# Reading a minibinder's interface with a DUF1876 protein

The starting design is an 85-residue minibinder that lays one strand and one helix against a DUF1876 domain-containing protein from Burkholderiales. Every structure and binding outcome here comes from computation, not experiment.

Target: MATAAEKELWMNLQEREVGDFRIYAGALDAARGGYTAAVEVHRVRGADQPPEVVFSSDRVSGGHRFEAPAAALRHALDIGHQAIRLREAVAS

Starting design: MIRVYVKVFKDPKGDTYFIIAKYRDENGKIRIKTILITKNGVIVEDAKSKEDALKRMKEVDPEFREADPELALEFLAKIYEALKQ

Predicted starting complex, target first:
């Protein structure tokens, strides 16, 4: 390793719209192998309200390491859906 | 799904971030974006190379310092949307 000047992170990014919400999911290469999950949920529609961040976590499940990026992304999406369900339950 | 390499820089005050993102676009072409995140908004620009992105970074603020690339996780939506431009 010639220098430590550049530390780059591989991310797998995915987006899914659910009703008035959008889930952004990320999977990161962990330094010692595996992938960690991160999630951000935005409300992107709603007649009278500005967009807002409903939920976010950069260490989903305490930083649990998944075997593959697809698994990490799926878990992040599941957490995003859960956050939306909770938000909708409060609003109803 | 977008696979992206990220490098994160932060100013000494901790309120401004500069992210260099390298990815393959929908046509298979390698793209590099610079993403400047401030309290006032997000500015996204194309760069020809990592060297040009670093030069642009210094033009914006010569005091930017390399930061933990995991900080990119705090900006998932901003990064994703920048790559779609």
């Amino acid at each position: 390793m010639a220098t430590a000047a550049e530390k780059e992170l591989w991310m797998n990014l995915q987006e899914r719209e659910v009703g008035d919400f959008r889930i952004y999911a990320g999977a990161l290469d962990a330094a010692r192998g595996g992938y960690t999950a991160a999630v951000e949920v935005h409300r992107v529609r709603g007649a009278d309200q500005p967009p807002e961040v409903v939920f976010s976590s950069d260490r989903v499940s305490g930083g649990h390491r998944f075997e593959a990026p697809a698994a990490a992304l799926r878990h992040a999406l599941d957490i995003g859906h859960q956050a939306i369900r909770l938000r909708e339950a409060v609003a109803s | 799904m977008i696979r992206v390499y990220v490098k994160v820089f932060k100013d000494p005050k901790g309120d401004t971030y500069f992210i260099i993102a390298k990815y393959r676009d929908e046509n298979g072409k390698i793209r590099i974006k610079t993403i400047l995140i401030t309290k006032n908004g997000v500015i996204v620009e194309d760069a020809k190379s990592k060297e040009d992105a670093l030069k642009r970074m210094k033009e914006v603020d010569p005091e930017f310092r390399e930061a933990d690339p995991e900080l990119a996780l705090e900006f998932l939506a901003k990064i994703y949307e920048a790559l779609k431009q």

The binder's first strand pairs with a target strand: Ile2, Val4 and Val6 form backbone hydrogen bonds with target Leu13, Met11 and Leu9, respectively. Its second helix lies across the target's sheet, with Leu76 against target Tyr24, Gly26, Ala38 and Glu40. This design is our first lead, and a variant's substitutions carry forward only if it replaces the current lead.

## The paired strand and the helix beside it

Q: Suppose we can only afford improvements. Does isoleucine in place of Met1, with asparagine in place of Phe75, qualify?

A: It doesn't; predicted binding is flat. The first residue stays against target Leu73 and trades target Asn12 for Gln14. Position 75 only grazes target Glu40 with either side chain.

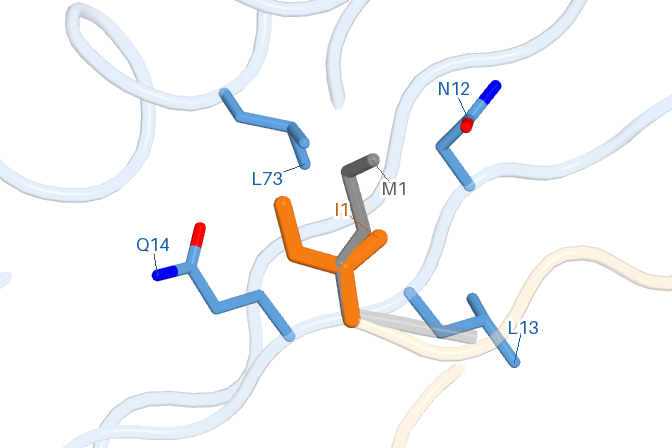
Isoleucine (orange) in place of Met1 (gray), with target Asn12, Gln14 and Leu73 (blue). Only one of the repeated predictions is pictured each time, with dashes for its possible hydrogen bonds; the description keeps to bonds found in a majority of the models.

Q: Will the variant with serine in place of Tyr5 and tryptophan in place of Ala72 bind worse?

A: No, about equally in the model. Serine hydrogen-bonds to target Glu8 instead of Trp10. The bulky tryptophan reaches target Leu28, but binder Leu73 loses that contact, so gains and losses may cancel.

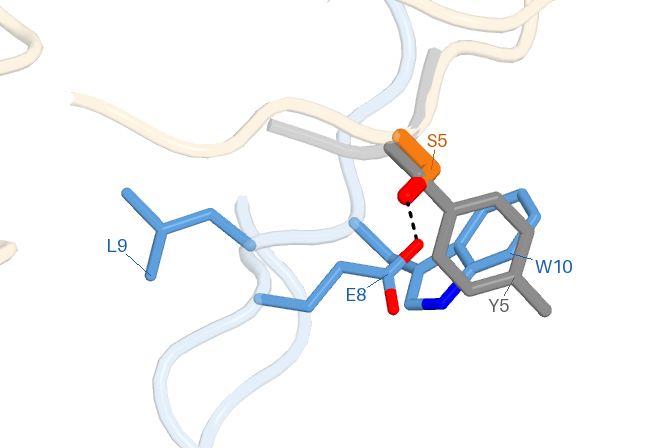
Serine in place of Tyr5, beside target Glu8 and Trp10.

Q: Do isoleucine in place of Val4 and lysine in place of Tyr5 make a stronger binder?

A: Yes, it is predicted to be stronger, and becomes the current lead. Isoleucine keeps valine's contacts with target Met11 and Leu13. Lysine gives up the hydrogen bond to target Trp10 but lies along Glu8, Leu9 and Trp10. Its positive charge may suit the glutamate, though this pair alone cannot assign credit.

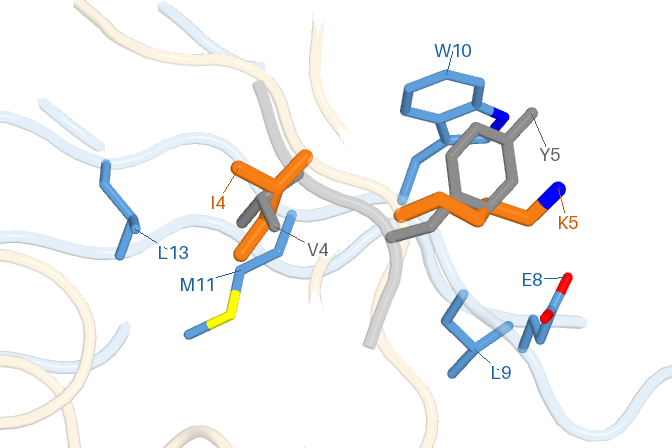
Isoleucine and lysine in place of Val4 and Tyr5, along target Glu8, Trp10, Met11 and Leu13.

Q: True or false: leucine in place of Arg3, with serine in place of Ala77, would outperform the current lead?

A: False, it is expected to underperform. Leucine still touches target Trp10, but without arginine's charge. Serine adds a hydrogen bond to target Glu40 and loses touch with His42. Either substitution could be responsible.

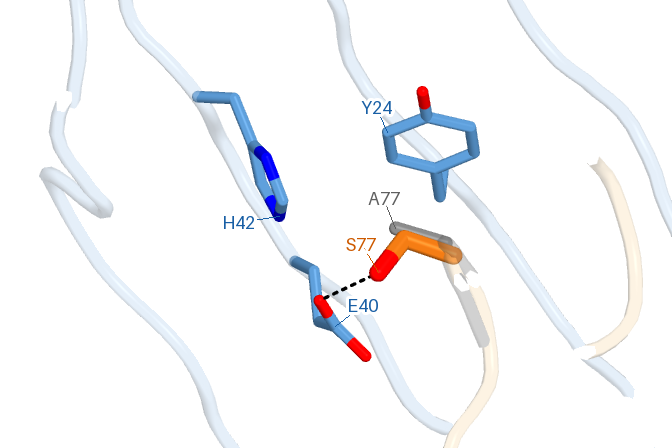
Serine in place of Ala77, near target Tyr24, Glu40 and His42.

Q: Does lysine in place of Arg3 improve binding?

A: No, the prediction is roughly neutral. Lysine keeps the contact with target Trp10 and adds Asn12. One long, positive side chain seems to stand in for another against the aromatic ring.

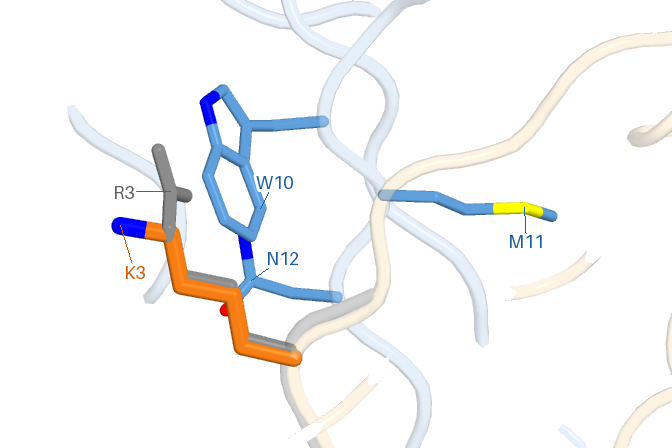
Lysine in place of Arg3, beside target Trp10 and Asn12.

Q: If only gains are worth paying for, does lysine in place of Ile2, with arginine in place of Lys7, qualify?

A: It doesn't; computed binding is level. Position 2 holds target Leu13 through its backbone, which lysine also offers, and arginine rests against target Glu8 as its predecessor does.

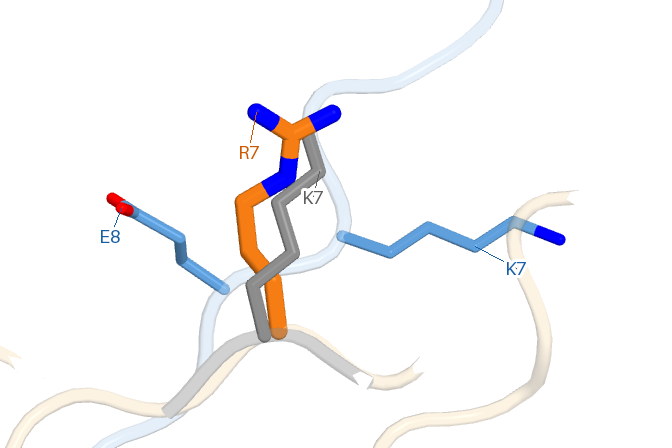
Arginine in place of binder Lys7, near target Lys7 and Glu8.

Q: Is leucine in place of Val6 going to weaken binding?

A: No, modelled binding is about equal. The backbone bond to target Leu9 and the contact with Met11 both survive the larger side chain, although a few contacts elsewhere lapse.

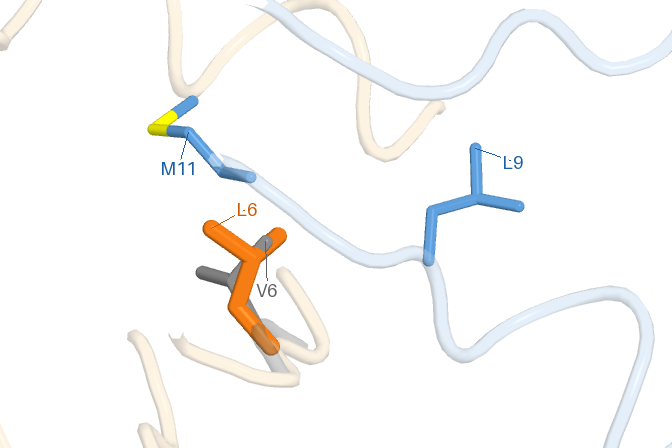
Leucine in place of Val6, beside target Leu9 and Met11.

## The helix and strand around the target's sheet

Q: Does aspartate in place of Leu76 give a stronger binder than the current lead?

A: No, a weaker one by prediction. Leucine covers a patch of the target running from Tyr24 to Gly26 and from Ala38 to Glu40. Aspartate abandons that packing and puts a negative charge near target Glu40, so lost hydrophobic contact and repulsion probably both count.

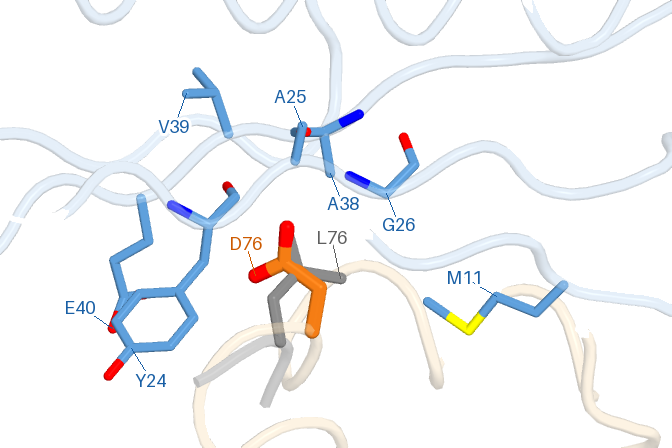
Aspartate in place of Leu76, facing target Tyr24, Gly26, Ala38 and Glu40.

Q: True or false: valine in place of Ile4 would outperform the current lead?

A: True, it is predicted to, and it takes over as lead. Both side chains touch target Met11 and Leu13, so their contacts don't explain the preference. The design now differs from the start only by Lys5, which isolates that lysine as favorable.

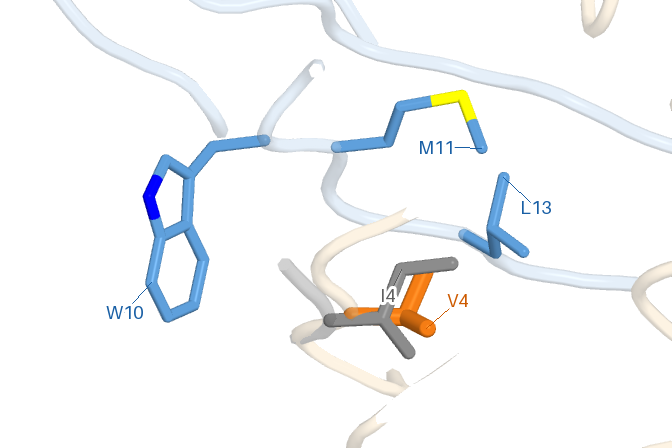
Valine in place of Ile4, beside target Met11 and Leu13.

Q: Does arginine in place of Lys7, on its own, improve binding?

A: No, its computed effect is roughly neutral. Either positive side chain lies against target Glu8. Elsewhere, binder Lys50 loses its salt bridge to that glutamate, while binder Glu66 meets target Lys7.

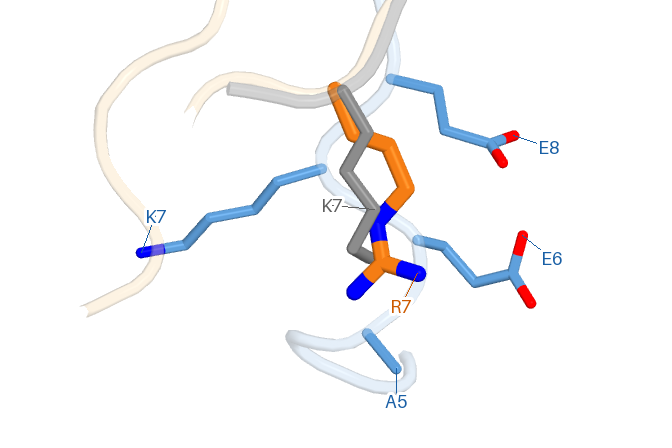
Arginine in place of binder Lys7, alongside target Ala5 through Glu8.

Q: On a budget reserved for improvements, does lysine in place of Glu74, with valine in place of Leu76, qualify?

A: It qualifies; predicted binding goes up, and both substitutions enter the current lead. Glutamate hardly engages the target, whereas lysine forms a salt bridge with target Asp58. Position 76 moves its contacts from target Ala38, Val39 and Glu40 to Leu13, Tyr24, Ala25 and Gly26. Charge pairing and a better nonpolar fit are both plausible, but neither is tested alone.

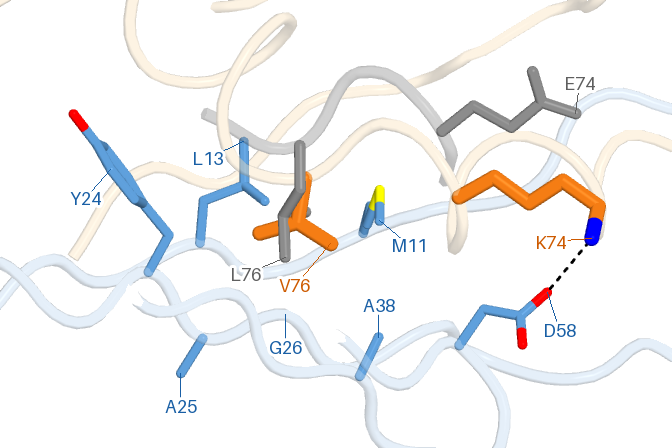
Lysine and valine in place of Glu74 and Leu76, with target Leu13, Tyr24, Gly26 and Asp58.

Q: Will arginine in place of Lys7, with leucine in place of Phe64, bind worse?

A: No, about equally by prediction. Arginine stays against target Glu8 but drops a hydrogen bond to the backbone of Glu6. Position 64, in a binder loop, has no lasting contact with the target either way.

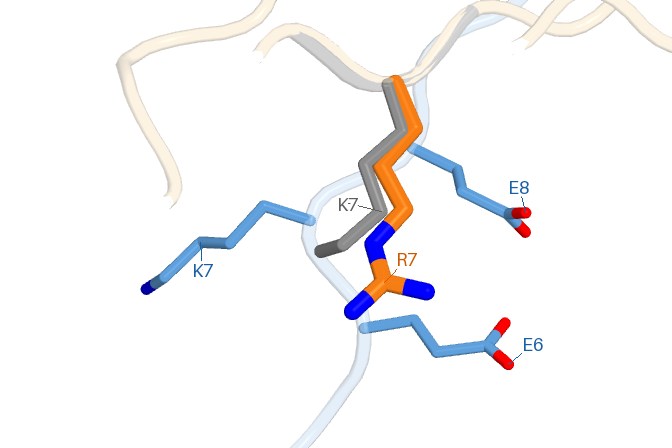
Arginine in place of binder Lys7, near target Glu6 and Glu8.

Q: Is the variant with leucine in place of Val6 and proline in place of Val76 a stronger binder?

A: No, it is modelled as equivalent. Leucine gains contact with target Met11, while proline leaves valine's patch for target Glu40. Proline usually strains a helix, so the tie could hide offsetting effects.

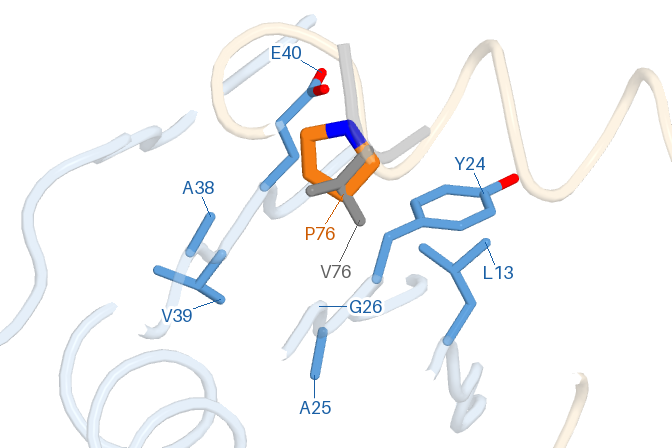
Proline in place of Val76, facing target Leu13, Tyr24 and Glu40.

## The middle of the strand and the end of the helix

Q: True or false: histidine in place of Arg3 would outperform the current lead?

A: False, it is predicted to bind far worse. Histidine leaves target Trp10 and hydrogen-bonds to Gln14. The strand pairing slips by two residues, so binder Val4 now pairs with target Leu13, and binder Val6 with target Met11. A long, positive side chain may help favor the original alignment, whereas histidine is shorter and mostly uncharged.

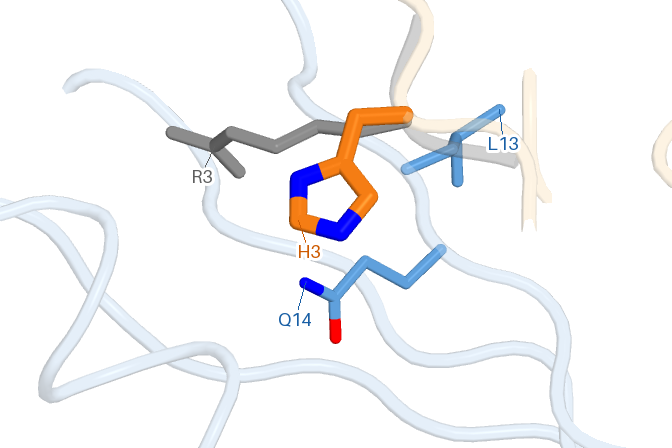
Histidine in place of Arg3, near target Leu13 and Gln14, with the old binder laid onto the new pose.

Q: Does phenylalanine in place of Val4, with isoleucine in place of Ala77, improve binding?

A: No, it makes computed binding much worse. Both positions keep their partners, and isoleucine adds target His42. However, binder Val76 loses target Ala25 and Gly26, and binder Glu81 loses its salt bridge to target Arg22. Extra bulk at either site may prop the helix away from the sheet.

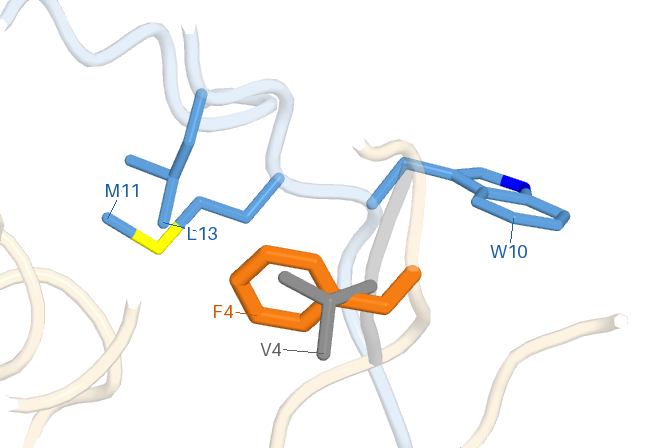
Phenylalanine in place of Val4, beside target Met11 and Leu13.

Q: If we pay only for better binding, does aspartate in place of Glu81 qualify?

A: It doesn't; expected binding is flat. The shorter acid keeps its hydrogen bond and packing with target Tyr24 but loses the salt bridge to Arg22, suggesting that this bridge is dispensable.

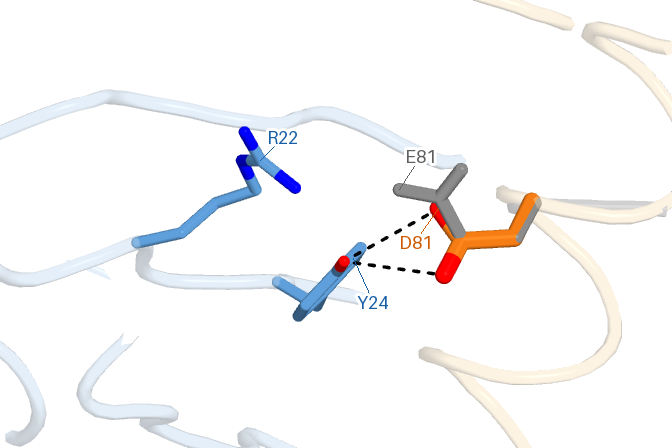
Aspartate in place of Glu81, near target Arg22 and Tyr24.

Q: Is arginine in place of Lys5 going to bind worse?

A: No, about equally in the model. Arginine keeps the contacts with target Glu8 and Trp10 and adds a salt bridge to the glutamate. Lysine may already supply most of the benefit of a positive charge here.

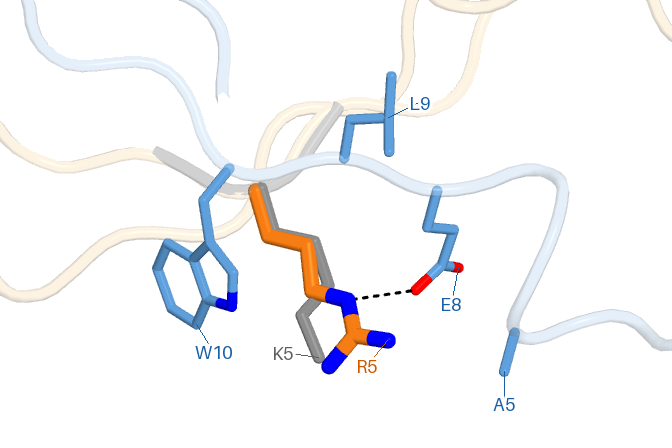
Arginine in place of Lys5, beside target Glu8 and Trp10.

## The whole interface

The best design has lysine in place of Tyr5, lysine in place of Glu74 and valine in place of Leu76. It is predicted to bind far better than the start, with a confidently modelled interface.

Final design: MIRVKVKVFKDPKGDTYFIIAKYRDENGKIRIKTILITKNGVIVEDAKSKEDALKRMKEVDPEFREADPELALKFVAKIYEALKQ

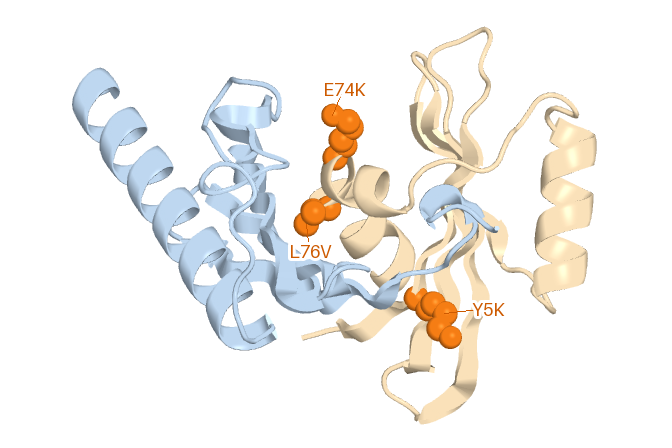
The final complex, with the target pale blue, the binder pale orange and the side chains that differ from the start as orange spheres.

On the binder's strand, the predictions favor backbone pairing through positions 2, 4 and 6, with a compact valine at 4 against target Met11 and Leu13. They favor lysine or arginine at positions 3 and 5, beside target Trp10 and Glu8.

On the helix, they favor a nonpolar residue at 76 over the target's sheet together with lysine at 74 facing target Asp58. Binder Leu73, Ala77, Tyr80 and Glu81 complete that face, though Leu73 and Tyr80 are never varied.

The predictions argue against histidine at binder position 3, isoleucine at 4 and aspartate at 76. Leucine at 3, phenylalanine at 4 and serine or isoleucine at 77 also call for caution, although the evidence against them comes only from paired substitutions.